Side-chain changes in a minibinder against THEM4

The target was the acyl-coenzyme A thioesterase THEM4 from Myxococcota.

Target sequence: MADLEPNPFGPDQPCFGCNPDHPIGFHLRFVREGDEVVTRFTPGEQYQGPPGIMHGGLVTTLADEVAAWAVIGLLDRFGFTASLQVRLHGPVRIGVEVEGRGSITRHTSRVAHVAVRLAQGGVDTLSGEFVFAILDQAGAERLLGGPLPEAWRRFSRPPT

Starting binder sequence: HVHLSEMTILVIVGEAVHLYKELNLTLGELREAVTELLMKYAMLSRRTARRYAKEVAQIIYDAMRKYDDEDEAFKEIMRRVMKIF

Here is the predicted structure of the unmutated complex.
Amino acid sequence: MADLEPNPFGPDQPCFGCNPDHPIGFHLRFVREGDEVVTRFTPGEQYQGPPGIMHGGLVTTLADEVAAWAVIGLLDRFGFTASLQVRLHGPVRIGVEVEGRGSITRHTSRVAHVAVRLAQGGVDTLSGEFVFAILDQAGAERLLGGPLPEAWRRFSRPPT
Amino acid sequence: HVHLSEMTILVIVGEAVHLYKELNLTLGELREAVTELLMKYAMLSRRTARRYAKEVAQIIYDAMRKYDDEDEAFKEIMRRVMKIF
């Protein structure tokens, strides 16, 4: 088990999920356990949908970040979410720690498939399959409509 | 006329190229694989997906047999398929 680099994209990266200084974000940190990335996150009251329950869309955002970090942490690439499919098995309770786990189910140099599970107290609350497009620098710049920041180039290198 | 984003096309082409190589697909088998990928990722009906798959599979098949370097084949495939959609 090893901590993953906490902010490889630099101090000004805007990510809601993993920027440690995001004013309202999740501030997620990840560790690698074998072939998985793992995070733990306790949802605050600001993330409620129904009373005491985390908003389902934000649960999905948490899952997407876990999936993206499987690509970052296990493949050393950045993926753009192209498709996701989730099943919410039960409520995610505010104030109770969520364990998120992501693993690569298969990949090529250009496409990654990631399985995500979220759980509280050992009870699954979400399972999902995420598909990422892995773009080289030119593809990423076309998608963004502008130049790719220097810190991101490591993750947009040509396929090997 | 169907419009697809570059990301959607990249996933479809990337998966199709992978299947072509991994399973040593014939052109006919590649057409079926592309049909299924278009239905899954582009949300097309089977009838519409089959129509586009005929052209898309041909582009993939020809490029993968023409170029020794898969990256060069992939670039050519993306360039041509993006013009369809």
């Amino acid at each position: 088990m090893a901590d993953l680099e906490p902010n490889p994209f630099g101090p000004d990266q805007p990510c809601f999920g993993c920027n440690p200084d995001h004013p309202i974000g999740f501030h997620l940190r990840f560790v690698r356990e074998g072939d998985e990335v793992v995070t733990r996150f306790t949802p605050g009251e600001q993330y409620q949908g129904p009373p005491g329950i985390m908003h389902g869309g934000l649960v999905t955002t948490l899952a997407d970040e876990v999936a993206a970090w499987a690509v970052i942490g296990l493949l050393d690439r950045f993926g753009f979410t192209a498709s996701l499919q989730v099943r919410l098995h039960g409520p995610v309770r505010i104030g109770v720690e969520v364990e998120g786990r992501g693993s690569i189910t298969r990949h090529t140099s250009r496409v990654a498939h990631v399985a995500v599970r979220l759980a509280q107290g050992g009870v699954d609350t979400l399972s999902g399959e995420f598909v990422f497009a892995i773009l080289d620098q030119a593809g990423a710049e076309r998608l963004l409509g502008g130049p790719l920041p220097e810190a991101w180039r490591r993750f947009s290198r040509p396929p090997t | 006329h169907v419009h697809l984003s570059e990301m959607t096309i990249l996933v479809i082409v990337g998966e199709a190229v992978h299947l072509y190589k991994e399973l040593n697909l014939t052109l006919g088998e590649l057409r079926e694989a592309v049909t299924e990928l278009l239905m899954k990722y582009a949300m097309l009906s089977r009838r519409t997906a089959r129509r586009y798959a005929k052209e898309v599979a041909q582009i993939i098949y020809d490029a993968m047999r023409k170029y020794d370097d898969e990256d060069e084949a992939f670039k050519e495939i993306m360039r041509r398929v993006m013009k369809i959609f």

All structures and outcomes described here were computed rather than measured, and real binding may differ.

The first design, F74S, replaced a phenylalanine in binder helix 4 that rested against the target's R110. The variant was predicted to bind far less tightly than the starting design. It could not be placed reliably on the target, perhaps because serine is too small to cover the arginine side chain.

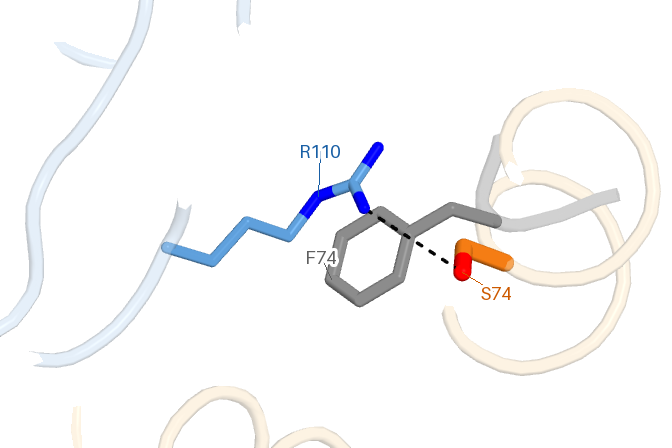
F74S beside target R110, with the old side chain in gray, the new one in orange and the target in blue. Only one of the repeated predictions is pictured each time, with dashes for its possible hydrogen bonds; a bond that most other predictions lack is treated as absent in the text.

E6R reversed the charge of a helix 1 glutamate that formed a salt bridge with target R142. Predicted binding was diminished in this mutant. No dependable complex emerged, and repulsion between the two arginines was a plausible cause.

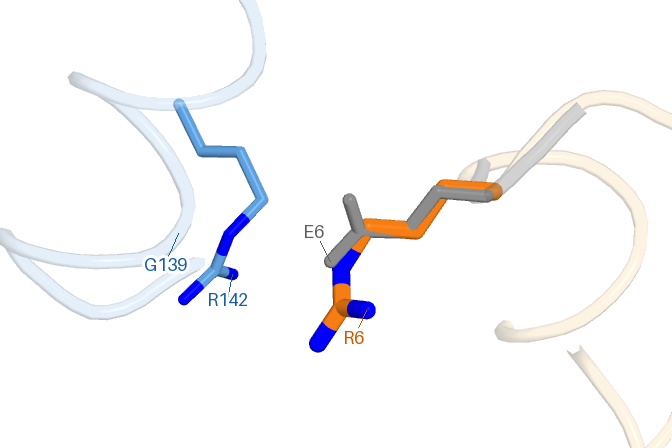
E6R with target G139 and R142.

E6A/Y41I/D71P altered the same glutamate, a helix 2 tyrosine lying against target S83 and V131, and a helix 4 aspartate paired with target R110. The changes left a much weaker binder in the prediction, with no settled position. Lost salt bridges, reduced packing and a helix strained by proline could each have contributed.

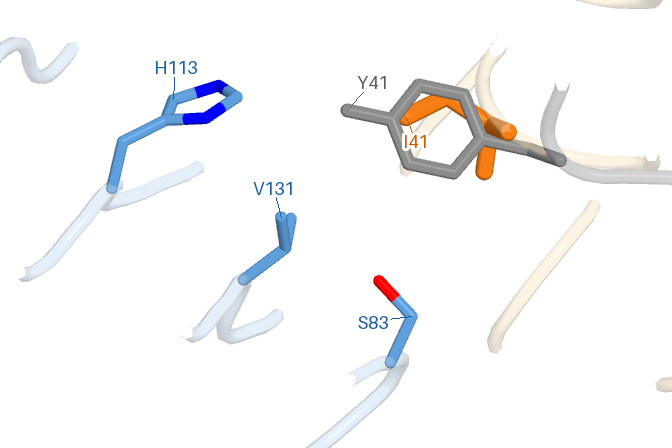
Y41I with target S83, H113 and V131.

Y41R changed only the tyrosine that covered target S83 and V131. It was likely a setback for binding. The modelled placement became uncertain, possibly because a flexible, charged side chain substituted poorly for a ring against the target's strands.

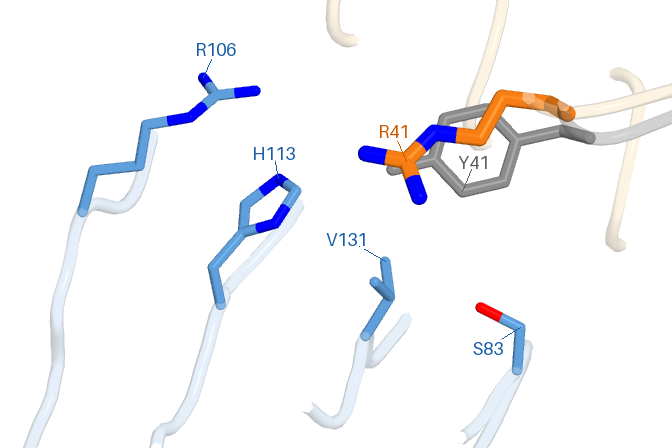
Y41R with target S83, R106, H113 and V131.

M7I replaced a helix 1 methionine that touched target F80, A82 and L143. Judged against the running best, still the starting design, it conferred improved predicted binding and was carried forward. I7 contacted target F80, A82 and A133, and binder V11 now reached A133 too. The shorter, branched side chain may have let the helix sit closer to this hydrophobic patch.

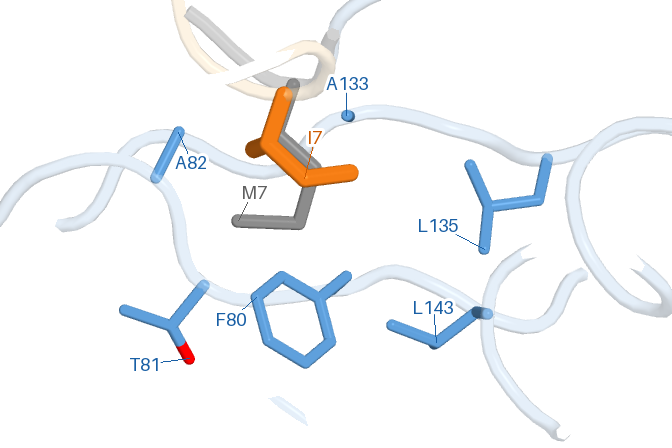
M7I with target F80, A82, A133 and L143.

E15G removed a helix 1 side chain that paired with target R106, lay against V111 and hydrogen-bonded to H113. The variant was expected to bind less tightly than the running best. Glycine made no lasting contact with the target and may also have loosened the helix.

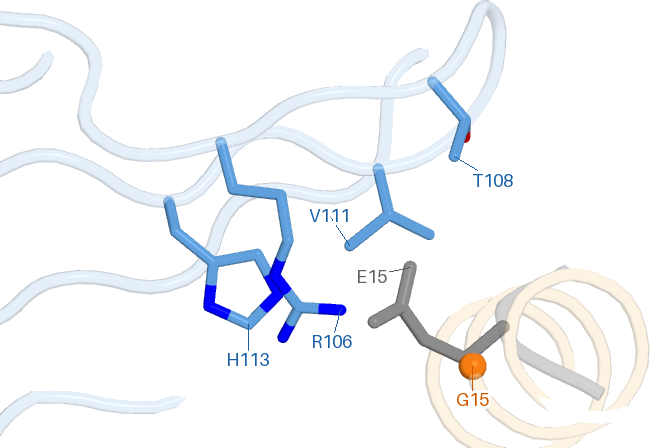
E15G with target R106, V111 and H113.

I7V/E15Y/F74Q altered the isoleucine on the target's F80 patch, the glutamate paired with its R106 and the ring against its R110. Computed binding was greatly diminished. The complex was too uncertain to interpret, although thinner hydrophobic packing and a missing salt bridge were both plausible causes.

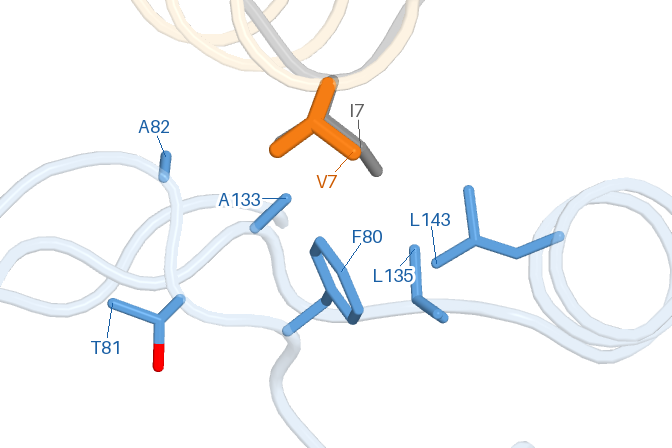
I7V with target F80, A82 and A133.

E6P/I7M/L10E changed the partner of target R142, restored methionine at the F80 patch and replaced a helix 1 leucine touching target R110 and A133. This left the binder much weaker in the prediction, without a reliable placement. Methionine had already proved less favorable, while proline may have distorted the helix and glutamate brought charge to a partly nonpolar surface.

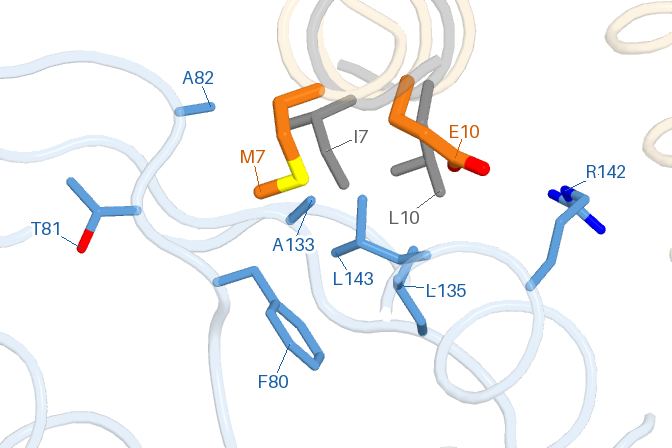
I7M and L10E with target F80, A82, A133 and L135.

D71W replaced an aspartate that formed a salt bridge with target R110 but also lay near the like-charged target D136. It was likely a step back for binding. Tryptophan leaned on target R110 and P159, and binder E70 lost its own salt bridge to R110. The added packing apparently did not repay the loss of both charge pairs.

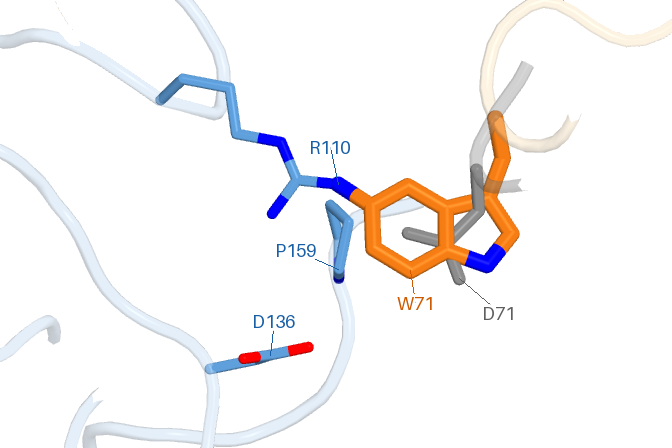
D71W with target R110, D136 and P159.

V11S replaced a helix 1 valine nestled among target V111, V131 and A133. Compared with the running best, it conferred greatly diminished predicted binding. No convincing complex formed, probably because a small hydroxyl-bearing side chain could not fill this nonpolar site.

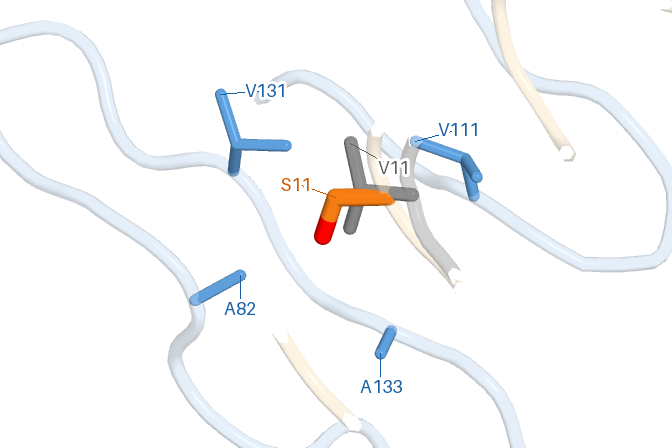
V11S with target V111, V131 and A133.

E6Y/I7F/V11E changed the glutamate paired with target R142 and the two aliphatic residues facing target F80, A82, V111, V131 and A133. The variant was expected to bind far less tightly than the running best. Its position was unresolved, and a buried charge, crowding by phenylalanine and the lost salt bridge were all possible reasons.

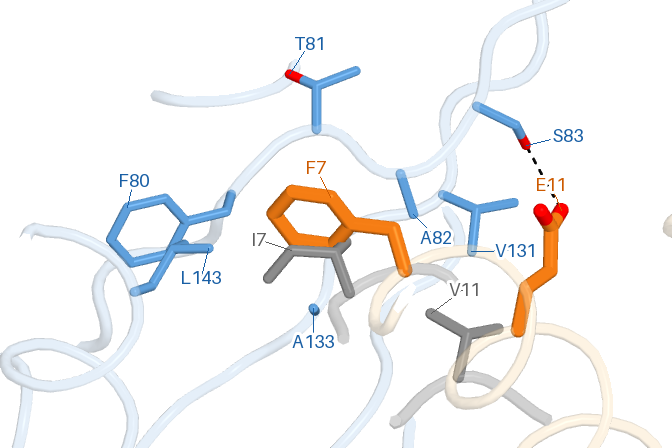
I7F and V11E with target F80, A82, V131 and A133.

H18E replaced a helix 1 histidine resting on target T108. Predicted binding was essentially preserved, and the change was not carried forward. Glutamate touched the same threonine, suggesting that this contact did not require a ring.

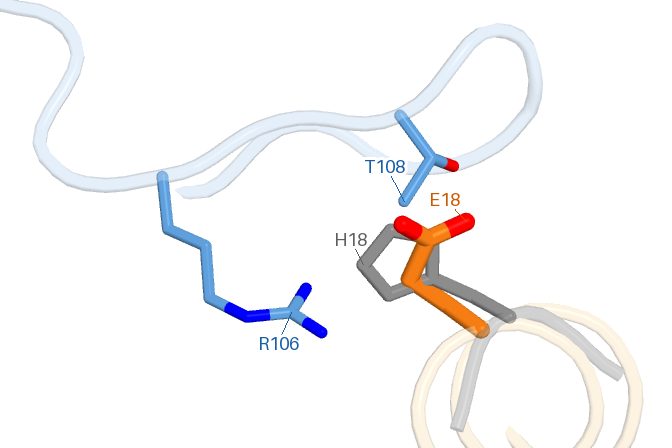
H18E with target R106 and T108.

E15V/H18T/E70T replaced that histidine along with the glutamates paired with target R106 and R110. Together the changes left a far weaker predicted binder that could not be positioned with confidence. The loss of both acids was a likely reason, although β-branched residues also tend to destabilize helices.

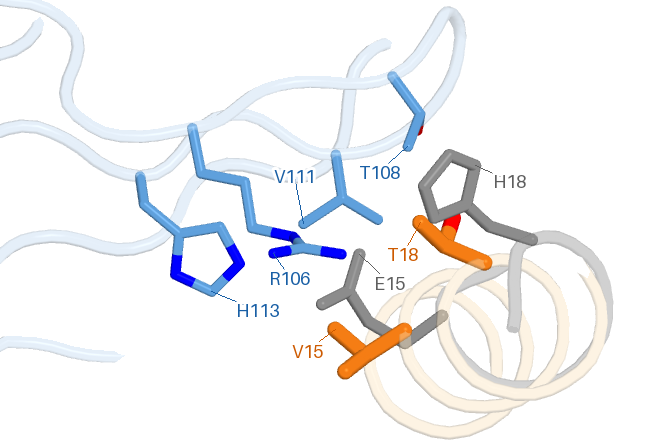
E15V and H18T with target R106, T108, V111 and H113.

L10N/E15D/A63I changed the leucine against target R110 and A133, the glutamate paired with target R106, and a helix 3 alanine with no persistent target contact. The combination was likely an improvement in binding and became the running best. N10 hydrogen-bonded to the backbone of target R110 while touching A133 and L135. D15 kept the glutamate's contacts, and I63 gained none. The new hydrogen bond offered a reasonable explanation, but its effect was not isolated.

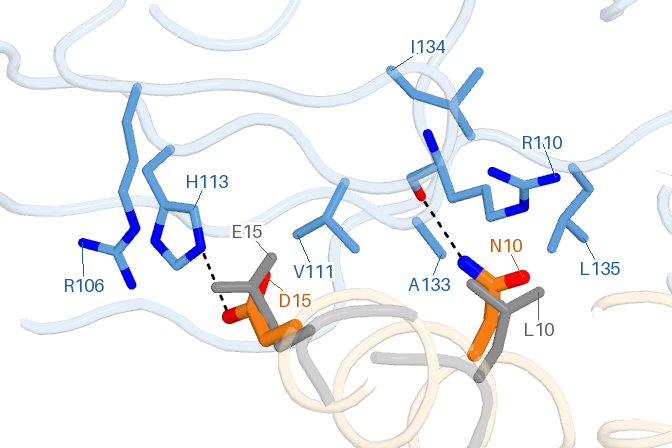
L10N and E15D with target R106, R110, H113, A133 and L135.

D15E restored glutamate where aspartate had engaged target R106, V111 and H113. Judged against the running best, it improved computed binding and was retained. The contacts were unchanged and did not explain the gain, though the longer side chain may have reached its partners more easily. The result implied that the preceding gain came from L10N, A63I or both.

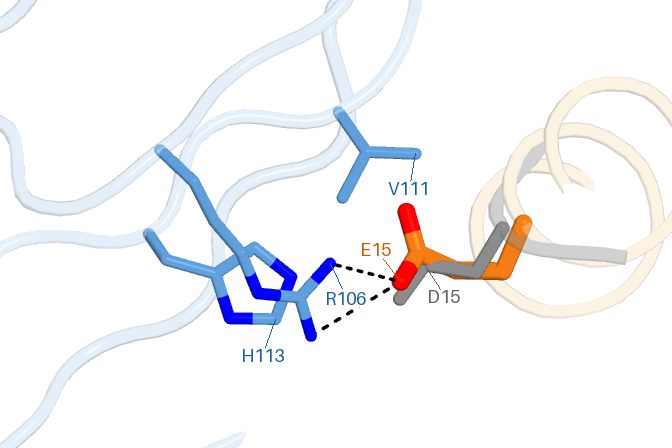
D15E with target R106, V111 and H113.

N10W/G14Y/F74W enlarged the asparagine bonded to the target's R110 backbone, a helix 1 glycine that only grazed R110 and V111, and the phenylalanine against R110. The variant was predicted to bind far less tightly than the running best. W10 kept the hydrogen bond and added packing against target R110 and I134, while W74 stayed on R110. Y14 met target T108, R110 and V111 and hydrogen-bonded to S109, but binder E15 lost touch with V111. These contacts hardly explained so large a decline, which may have reflected crowding around the R110 loop.

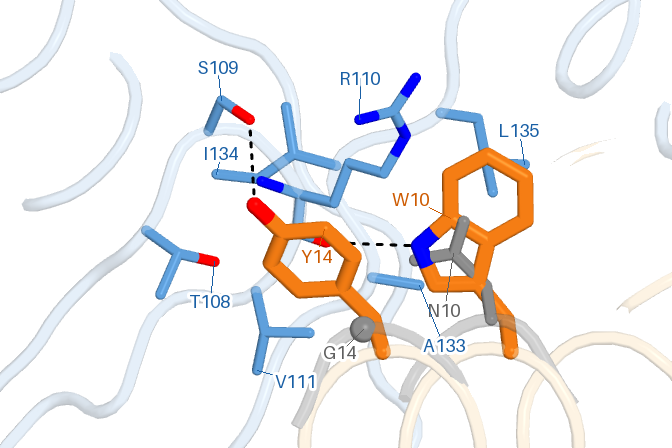
N10W and G14Y with target T108, S109, R110, V111 and I134.

E6M/E15R/E70Q replaced the glutamates paired with target R142, R106 and R110, respectively. Modelled binding was sharply diminished. M6 lay against target L135, G139 and R142, and Q70 only brushed R110. R15 still contacted target V111 and H113 but brought a positive charge close to R106. The lost salt bridges and added repulsion probably outweighed the new packing.

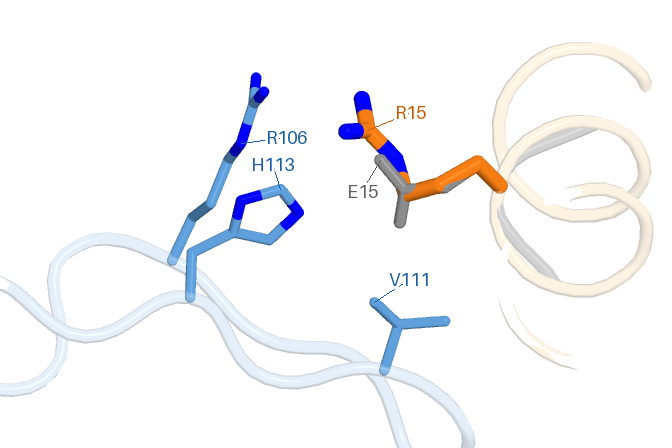
E15R with target R106, V111 and H113.

The best design overall carried M7I/L10N/A63I and was predicted to bind far better than the starting design, with a confidently modelled interface.

Final binder sequence: HVHLSEITINVIVGEAVHLYKELNLTLGELREAVTELLMKYAMLSRRTARRYAKEVAQIIYDIMRKYDDEDEAFKEIMRRVMKIF

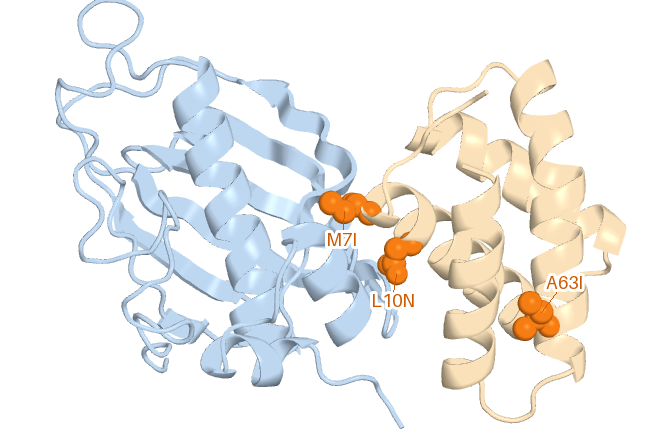
The final complex, with the target in pale blue, the binder in pale orange and the side chains that differ from the start as orange spheres.

The predictions favored compact hydrophobic side chains where binder helix 1 crossed the target's strands: isoleucine at position 7 against F80, A82 and L143, and valine at position 11 against V111, V131 and A133. Asparagine at position 10 supplied a hydrogen bond to the target backbone, although its benefit was never separated from that of A63I. The binder's aromatic Y41, over target S83 and V131, and F74, against target R110, were each preferred to the polar replacement tried alone.

Around this core, the predictions favored acids facing the target's arginines, with E6 at R142, E15 rather than the shorter aspartate at R106, and E70 and D71 at R110. Binder position 18 accepted either histidine or glutamate. The predictions argued against removing or reversing the paired acids and against a polar residue at position 11. On the less direct evidence of combined changes, they also disfavored proline in the contacting helices and several bulky rings around the target's R110 loop.